Designing a Minibinder for a Fructilactobacillus DNA Packaging Protein

Our target is a DNA packaging protein from Fructilactobacillus, or possibly one domain of it. The site is a group of helices and their neighbouring loops.

Target sequence: MLLLNTDEDLNSLKDTLRILTDEDDSILRNYLNTAEVSLQTAVGKDFNGFYSNDDVKTLYRTACYALAGTLYTYRVSVTDSAQYPVNSTYDSIVGALRGMYLQAESEAENG

Starting binder, 68 residues: SELEAYLRLADESFPQVEAGQRENARADGIDPNGPRFKERVRQRYALNRMLYTGLYQLEVLRRRRAAQ

Modelled complex:
């Protein structure tokens, strides 16, 4: 399920990257959608409003914007194999989200 | 503020990030004195600061949970 497929999130991503035009709106949405699929694959599917929690959604949005921004930065690479990792900071945020997800699953099973 | 300390760390780490961008630009045939390279650097600068803000937010969350 796409949680950031809104004009507000597209504009926030553009503001983060300081993009002032609309020329790349379609590709930015594609990268943001790709980032959401990647994040939910790594962390887990939404359940019981997990991604609606303010702390979770803040970290999820940061990670998705970071991945989408990285994909956008390298969109014009002349090498076909340019798979650019985001960085260790991104990995730490994803790891925290995974830990929060496992905790939420445990609480739902015991509650 | 503690957020300002995290943003200072982002800025201190940025020369390494920019060096990586210069290497990637060279591999991509992008003129490192041209506007496309400057745009890449500006975008990575903003992204790097956003990521460090995320680290700050994560640290705040960890402290809140540890105090419970």
């Amino acid at each position: 399920m796409l949680l950031l497929n809104t004009d507000e999130d597209l504009n926030s991503l553009k503001d983060t990257l300081r993009i002032l035009t609309d020329e790349d709106d379609s590709i930015l949405r594609n990268y943001l959608n790709t980032a959401e699929v990647s994040l939910q694959t790594a962390v887990g599917k939404d359940f019981n409003g997990f991604y609606s929690n303010d702390d979770v959604k803040t970290l999820y949005r940061t990670a998705c914007y970071a991945l989408a921004g990285t994909l956008y930065t390298y969109r014009v690479s002349v090498t076909d194999s340019a798979q650019y990792p985001v960085n260790s900071t991104y990995d730490s945020i994803v790891g925290a989200l995974r830990g929060m997800y496992l905790q939420a699953e445990s609480e739902a099973e015991n509650g | 503020s503690e957020l300002e300390a995290y943003l200072r760390l982002a800025d201190e780490s940025f020369p390494q990030v920019e060096a990586g961008q210069r290497e990637n630009a060279r591999a991509d045939g992008i003129d490192p004195n041209g506007p496309r390279f400057k745009e890449r650097v500006r975008q990575r600068y903003a992204l790097n600061r956003m990521l460090y803000t995320g680290l700050y937010q994560l640290e705040v969350l960890r402290r809140r949970r540890a105090a419970q």

Every structure and change in binding here is predicted by computation, and none is confirmed by measurement. Each design mutates the binder, and is compared with the parent, the best design so far. The first parent has no reliable pose on the target.

Q: Does G54Q, in the binder's second helix, undermine the parent's prospects?

A: Yes, it is predicted to. Glutamine adds a polar side chain where glycine has none, but neither version docks convincingly, so contacts cannot explain the loss. G54 stays.

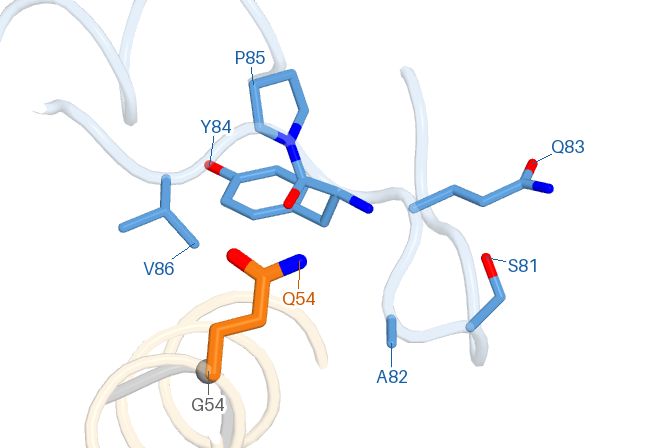
G54Q near target Y84, P85 and V86, with the old binder laid onto the new pose, the old residue gray, the new orange and target residues blue. These views use one predicted model apiece and draw its polar contacts as dashes; the text goes by what most predictions agree on, which may be fewer bonds.

Q: Would Y52E, in the same helix, outcompete the parent?

A: No, it is expected to lose. An aromatic ring gives way to a negative charge, and the pose remains too uncertain to say why that hurts. Y52 stays.

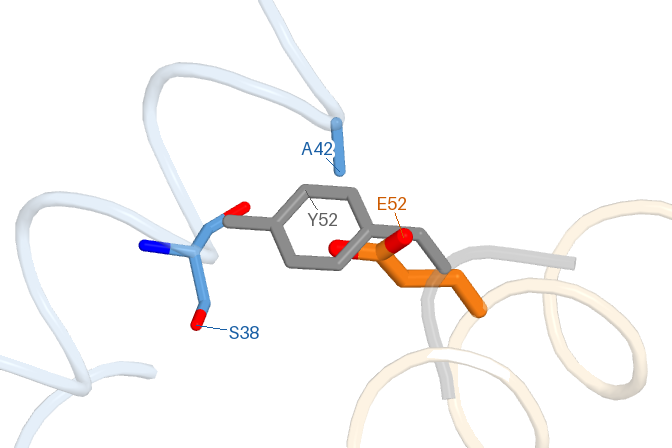
Y52E near target S38 and A42, with the old binder laid onto the new pose.

Q: Would R42Q bind more weakly than the parent, or more strongly?

A: Probably neither; the predictions are roughly equal. Removing this second-helix charge still yields no dependable pose, and we keep R42.

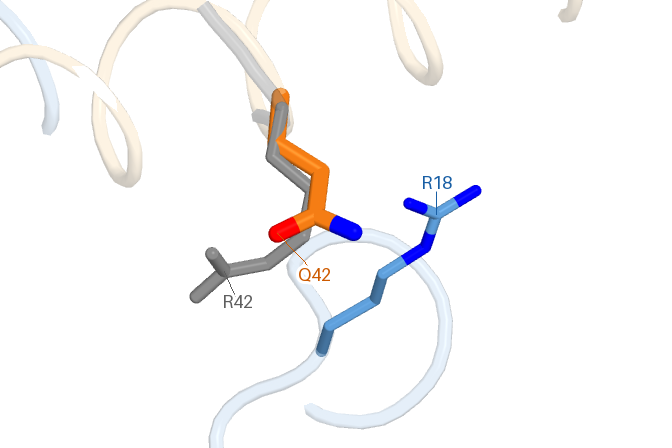
R42Q beside target R18.

Q: What does L55N do to complex formation?

A: It is predicted to favour it. The uncertain placement gives way to a defined one, with binder N55 lying against target T89 and hydrogen bonding to it. An amide can pair with a threonine hydroxyl as leucine cannot, which may help settle the second helix. This becomes the parent.

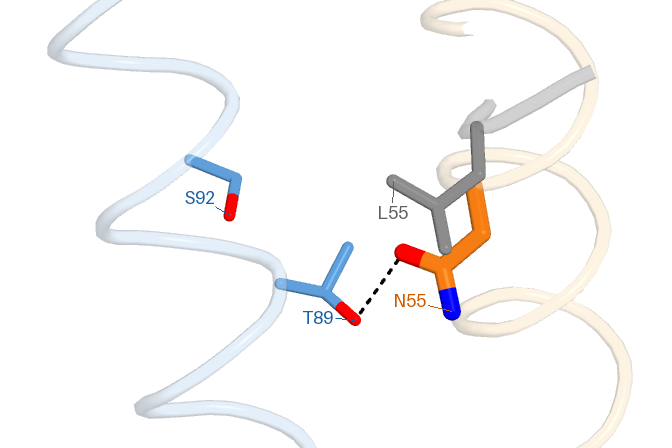
L55N with target T89 and S92.

Q: Does L58M undermine what the parent does well?

A: Yes, the prediction is a setback. Binder L58 rests against target L59, S92 and I93, and with methionine the pose turns unreliable again. Branched leucine may fit this largely hydrophobic patch better than a longer, flexible chain. L58 stays.

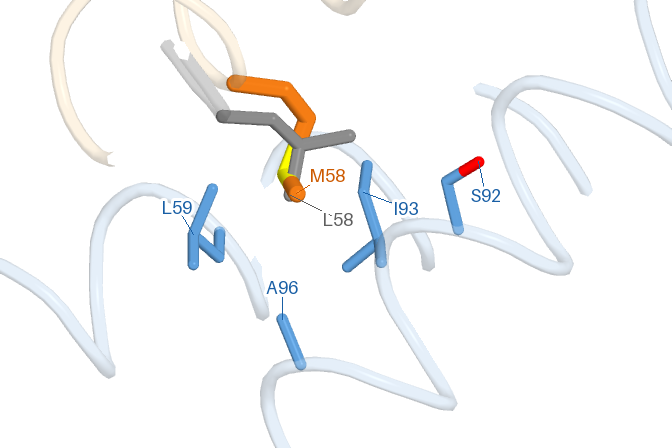
L58M with target L59, S92, I93 and A96.

Q: Would V17A, in the first helix, outcompete the parent?

A: Yes, by a wide predicted margin. Neither side chain holds a steady contact with the target. Elsewhere, binder Q43 gains packing against target Y72 and T73, while binder R44 moves from target Y74 to P85. The smaller residue may let the helices settle differently, though that explanation is indirect. We carry A17 forward.

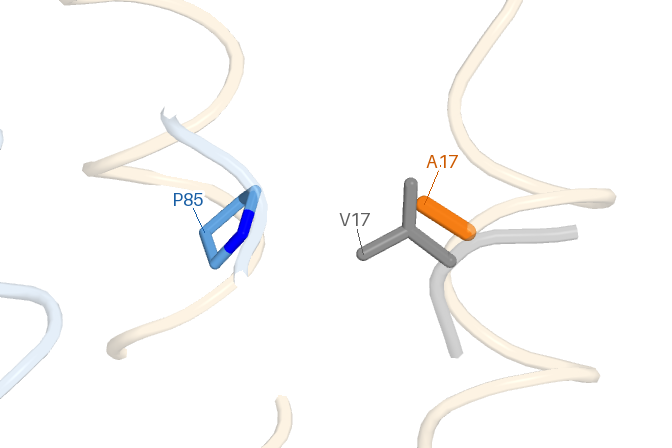
V17A with target P85.

Q: Would Q43L bind more weakly or more strongly?

A: Much more strongly, the model predicts. Binder Q43 packs against target Y72 and T73 and hydrogen bonds to T73; leucine keeps the packing without the bond. A nonpolar side chain plausibly suits the tyrosine ring and threonine methyl better.

The first helix also changes partners. Binder N24 hydrogen bonds to target Y74 and leans on Y84, and binder D28 trades a bond to the target's V78 backbone for one to Y84. This is our new parent.

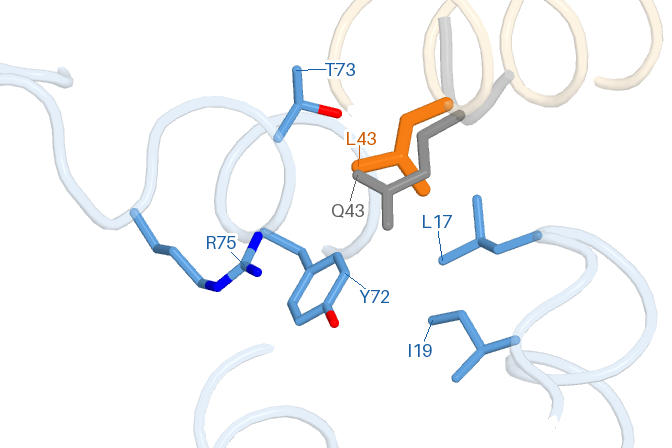
Q43L with target L17, I19, Y72, T73 and R75.

Q: How does R44M affect complex formation?

A: It is predicted to disfavour it. Binder R44 only grazes target V86 and N87, and methionine only grazes T73 and Y74. However, binder N24 and D28 lose their hold on target Y74 and Y84, so arginine may support that arrangement indirectly. R44 stays.

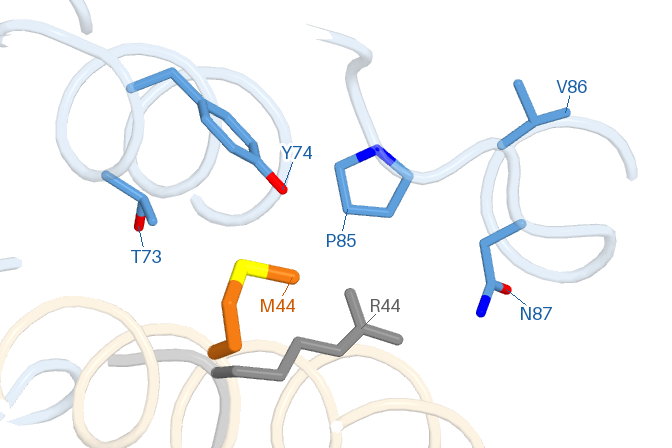
R44M with target T73, Y74, P85, V86 and N87.

Q: Does R36A+R40N+A46D undermine the parent's interface?

A: Yes, severely, in the prediction. Binder position 36 loses a faint touch on target V76, and position 40 swaps packing on target T73 and Y74 for a bond to the T73 backbone. Binder D46 keeps alanine's contact with target L17 and adds a salt bridge to R18, but binder R42 now lies close to that same positive charge. Binder Q21 and N24 also lose their bonds to target Y74.

Lost packing and repulsion may outweigh the new salt bridge, but we cannot blame any one mutation. None is kept.

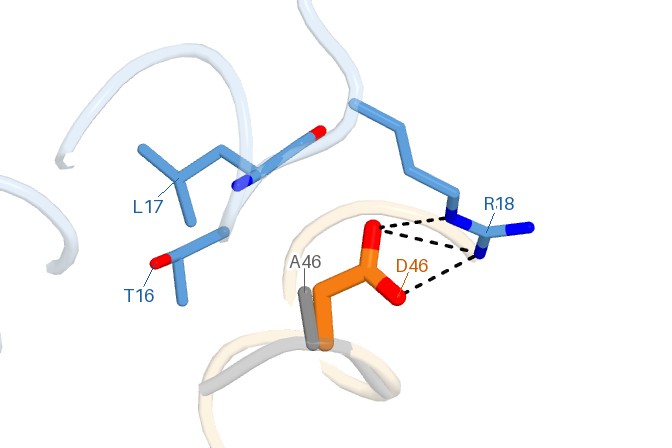
A46D with target T16, L17 and R18.

Q: Would L61I outcompete the parent?

A: Plausibly not; they are modelled as evenly matched. Binder L61 touches target D55 and M100, whereas isoleucine touches D55 and L59. Binder R65 gains a salt bridge to target D55, and binder N24 loses its bond to target Y74. These exchanges may cancel, and the parent stands.

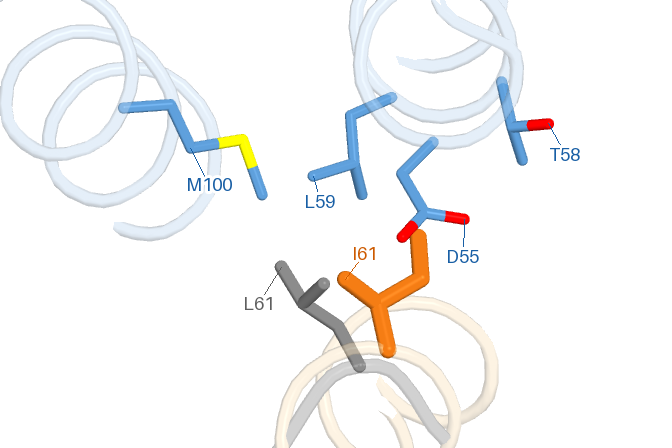
L61I with target D55, T58, L59 and M100.

Q: Would E39D bind more weakly or more strongly?

A: More weakly, the prediction suggests. Both acids form a salt bridge with target R75, but the mutant loses binder contacts from N24 to target Y74, R40 to target T73, and L61 to target M100. Perhaps shorter aspartate reaches its partner only by shifting the binder. E39 stays.

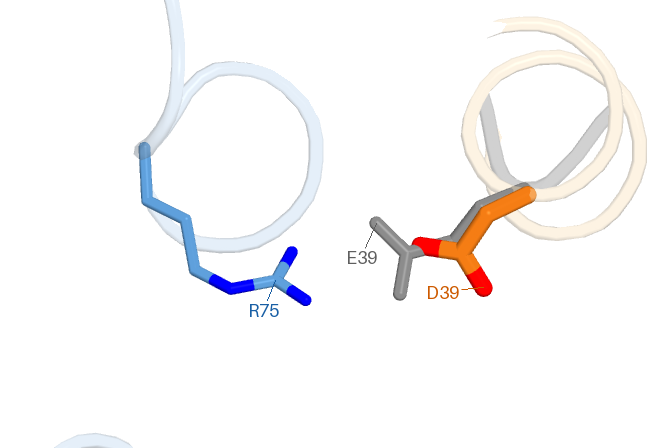
E39D with target R75.

Q: What happens to complex formation with R26K?

A: It is predicted to be essentially unaffected. This first-helix position keeps its positive charge and has no lasting target contact either way. We retain R26.

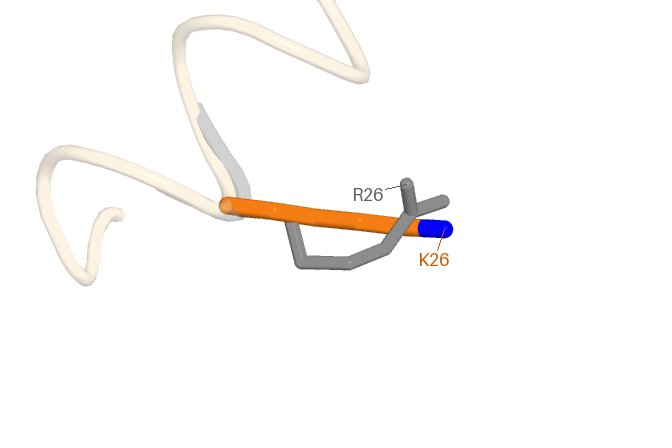
R26K, with no target residue close enough to draw.

Q: Does L47T undermine what the parent does well?

A: No, it is expected to keep pace. Binder L47 covers target L17, A66 and G69, while smaller threonine reaches only G69. Neighbours appear to compensate: binder M50 picks up target L17, and binder L51 picks up target A66 and Y90. The parent is unchanged.

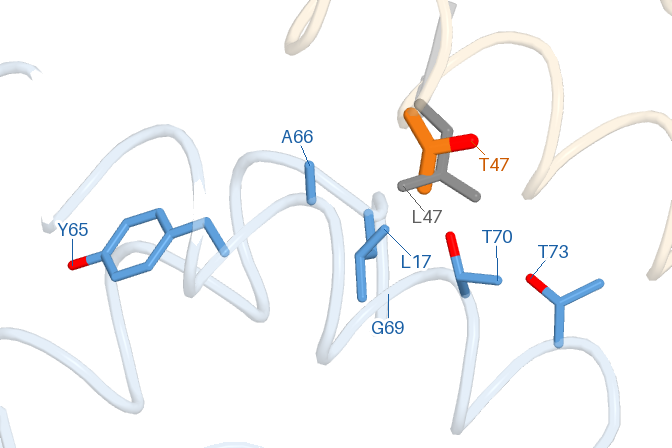
L47T with target L17, A66, G69 and T70.

Q: Would A17V+Q21V+L61I outcompete the parent?

A: Yes, it is predicted to win. Binder position 17 returns to valine, still without steady contact. Position 21 exchanges a hydrogen bond to target Y74 for a light touch, and position 61 again shifts from target M100 to L59. Binder N24, D28 and R42 lose hydrogen bonds too, so the contacts do not explain the gain.

L61I alone was neutral and alanine at 17 helped earlier, which suggests that context matters, but Q21V is never tested alone. All three go forward together.

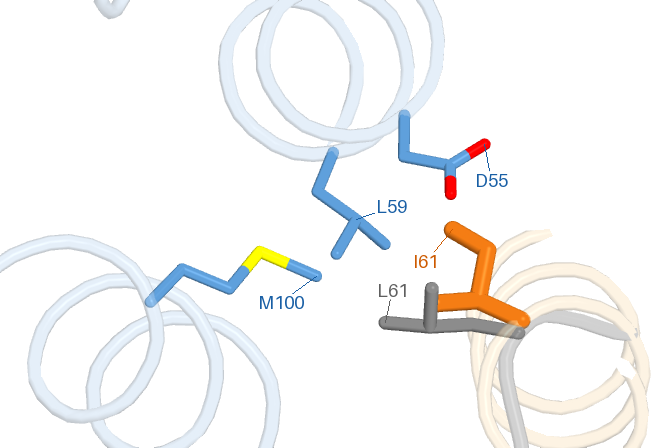
L61I with target D55, L59 and M100.

Q: Would L47I bind more weakly or more strongly?

A: Probably neither; the computed result is about level. In this parent, binder L47 sits on target A66 and T70, while isoleucine meets L17, A66 and G69. Binder R42 and R44 gain hydrogen bonds to the target's L17 backbone and T70, but binder N55 loses its bond to target T89. As with threonine, the surroundings seem to adjust. L47 stays.

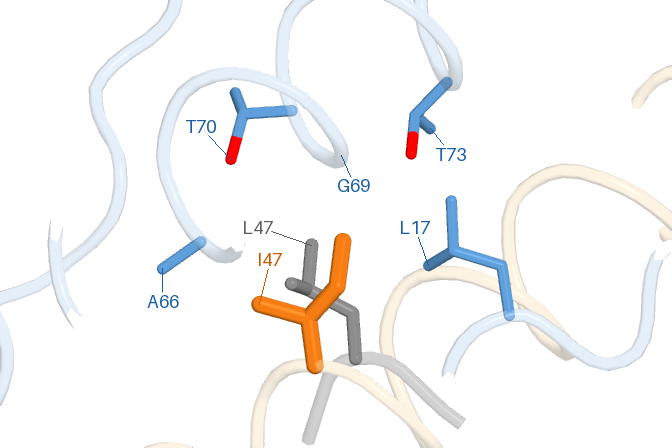
L47I with target L17, A66, G69 and T70.

Q: What does E2S do to complex formation?

A: Little change is predicted. Neither residue, at the start of the first helix, steadily contacts the target. A bond from binder R42 to the target's L17 backbone appears without evident benefit, and we keep E2.

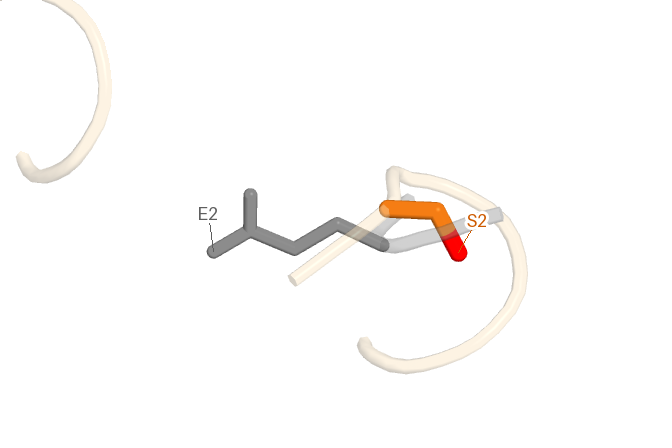
E2S, with no target residue close enough to draw.

The best design overall is therefore the starting binder with Q21V+Q43L+L55N+L61I, and valine restored at 17. It has a confidently modelled interface and is predicted to bind far better than the start.

Final sequence: SELEAYLRLADESFPQVEAGVRENARADGIDPNGPRFKERVRLRYALNRMLYTGNYQLEVIRRRRAAQ

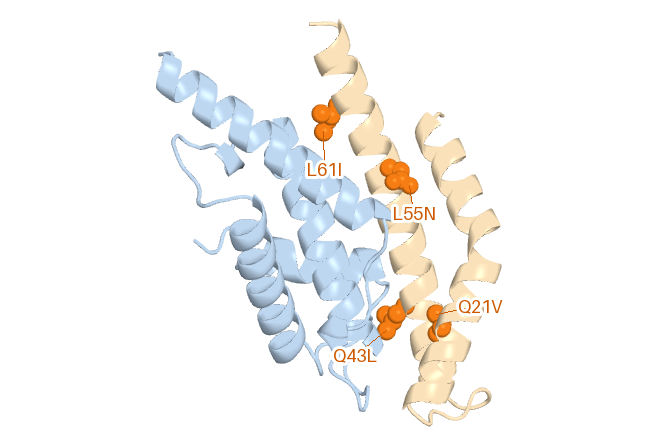
The whole final complex, with the target pale blue, the binder pale orange and side chains that differ from the start as orange spheres.

So what does this target want? The predictions favour a second helix that lays nonpolar side chains along the site, especially leucine at 43 against target Y72 and T73, and leucine at 58 against target L59, S92 and I93. Binder A46, L47, M50 and L51 fill the stretch between. Position 47 tolerates threonine or isoleucine, and 61 accepts leucine or isoleucine.

Around that packing, they favour asparagine at 55 for target T89, glutamate at 39 for target R75, and arginine at 44, which finally bonds to target Y74 while binder R40 packs alongside. In the final model, binder N24 and D28 meet target Y84 and S77, and binder Q57 and R64 pair with target T62 and D55, though these four positions are never varied.

The predictions argue against methionine at 44 or 58, aspartate at 39, and the combination R36A+R40N+A46D, and, with no pose to explain why, against G54Q and Y52E. They favour preserving the overall fit over adding an isolated hydrogen bond or salt bridge.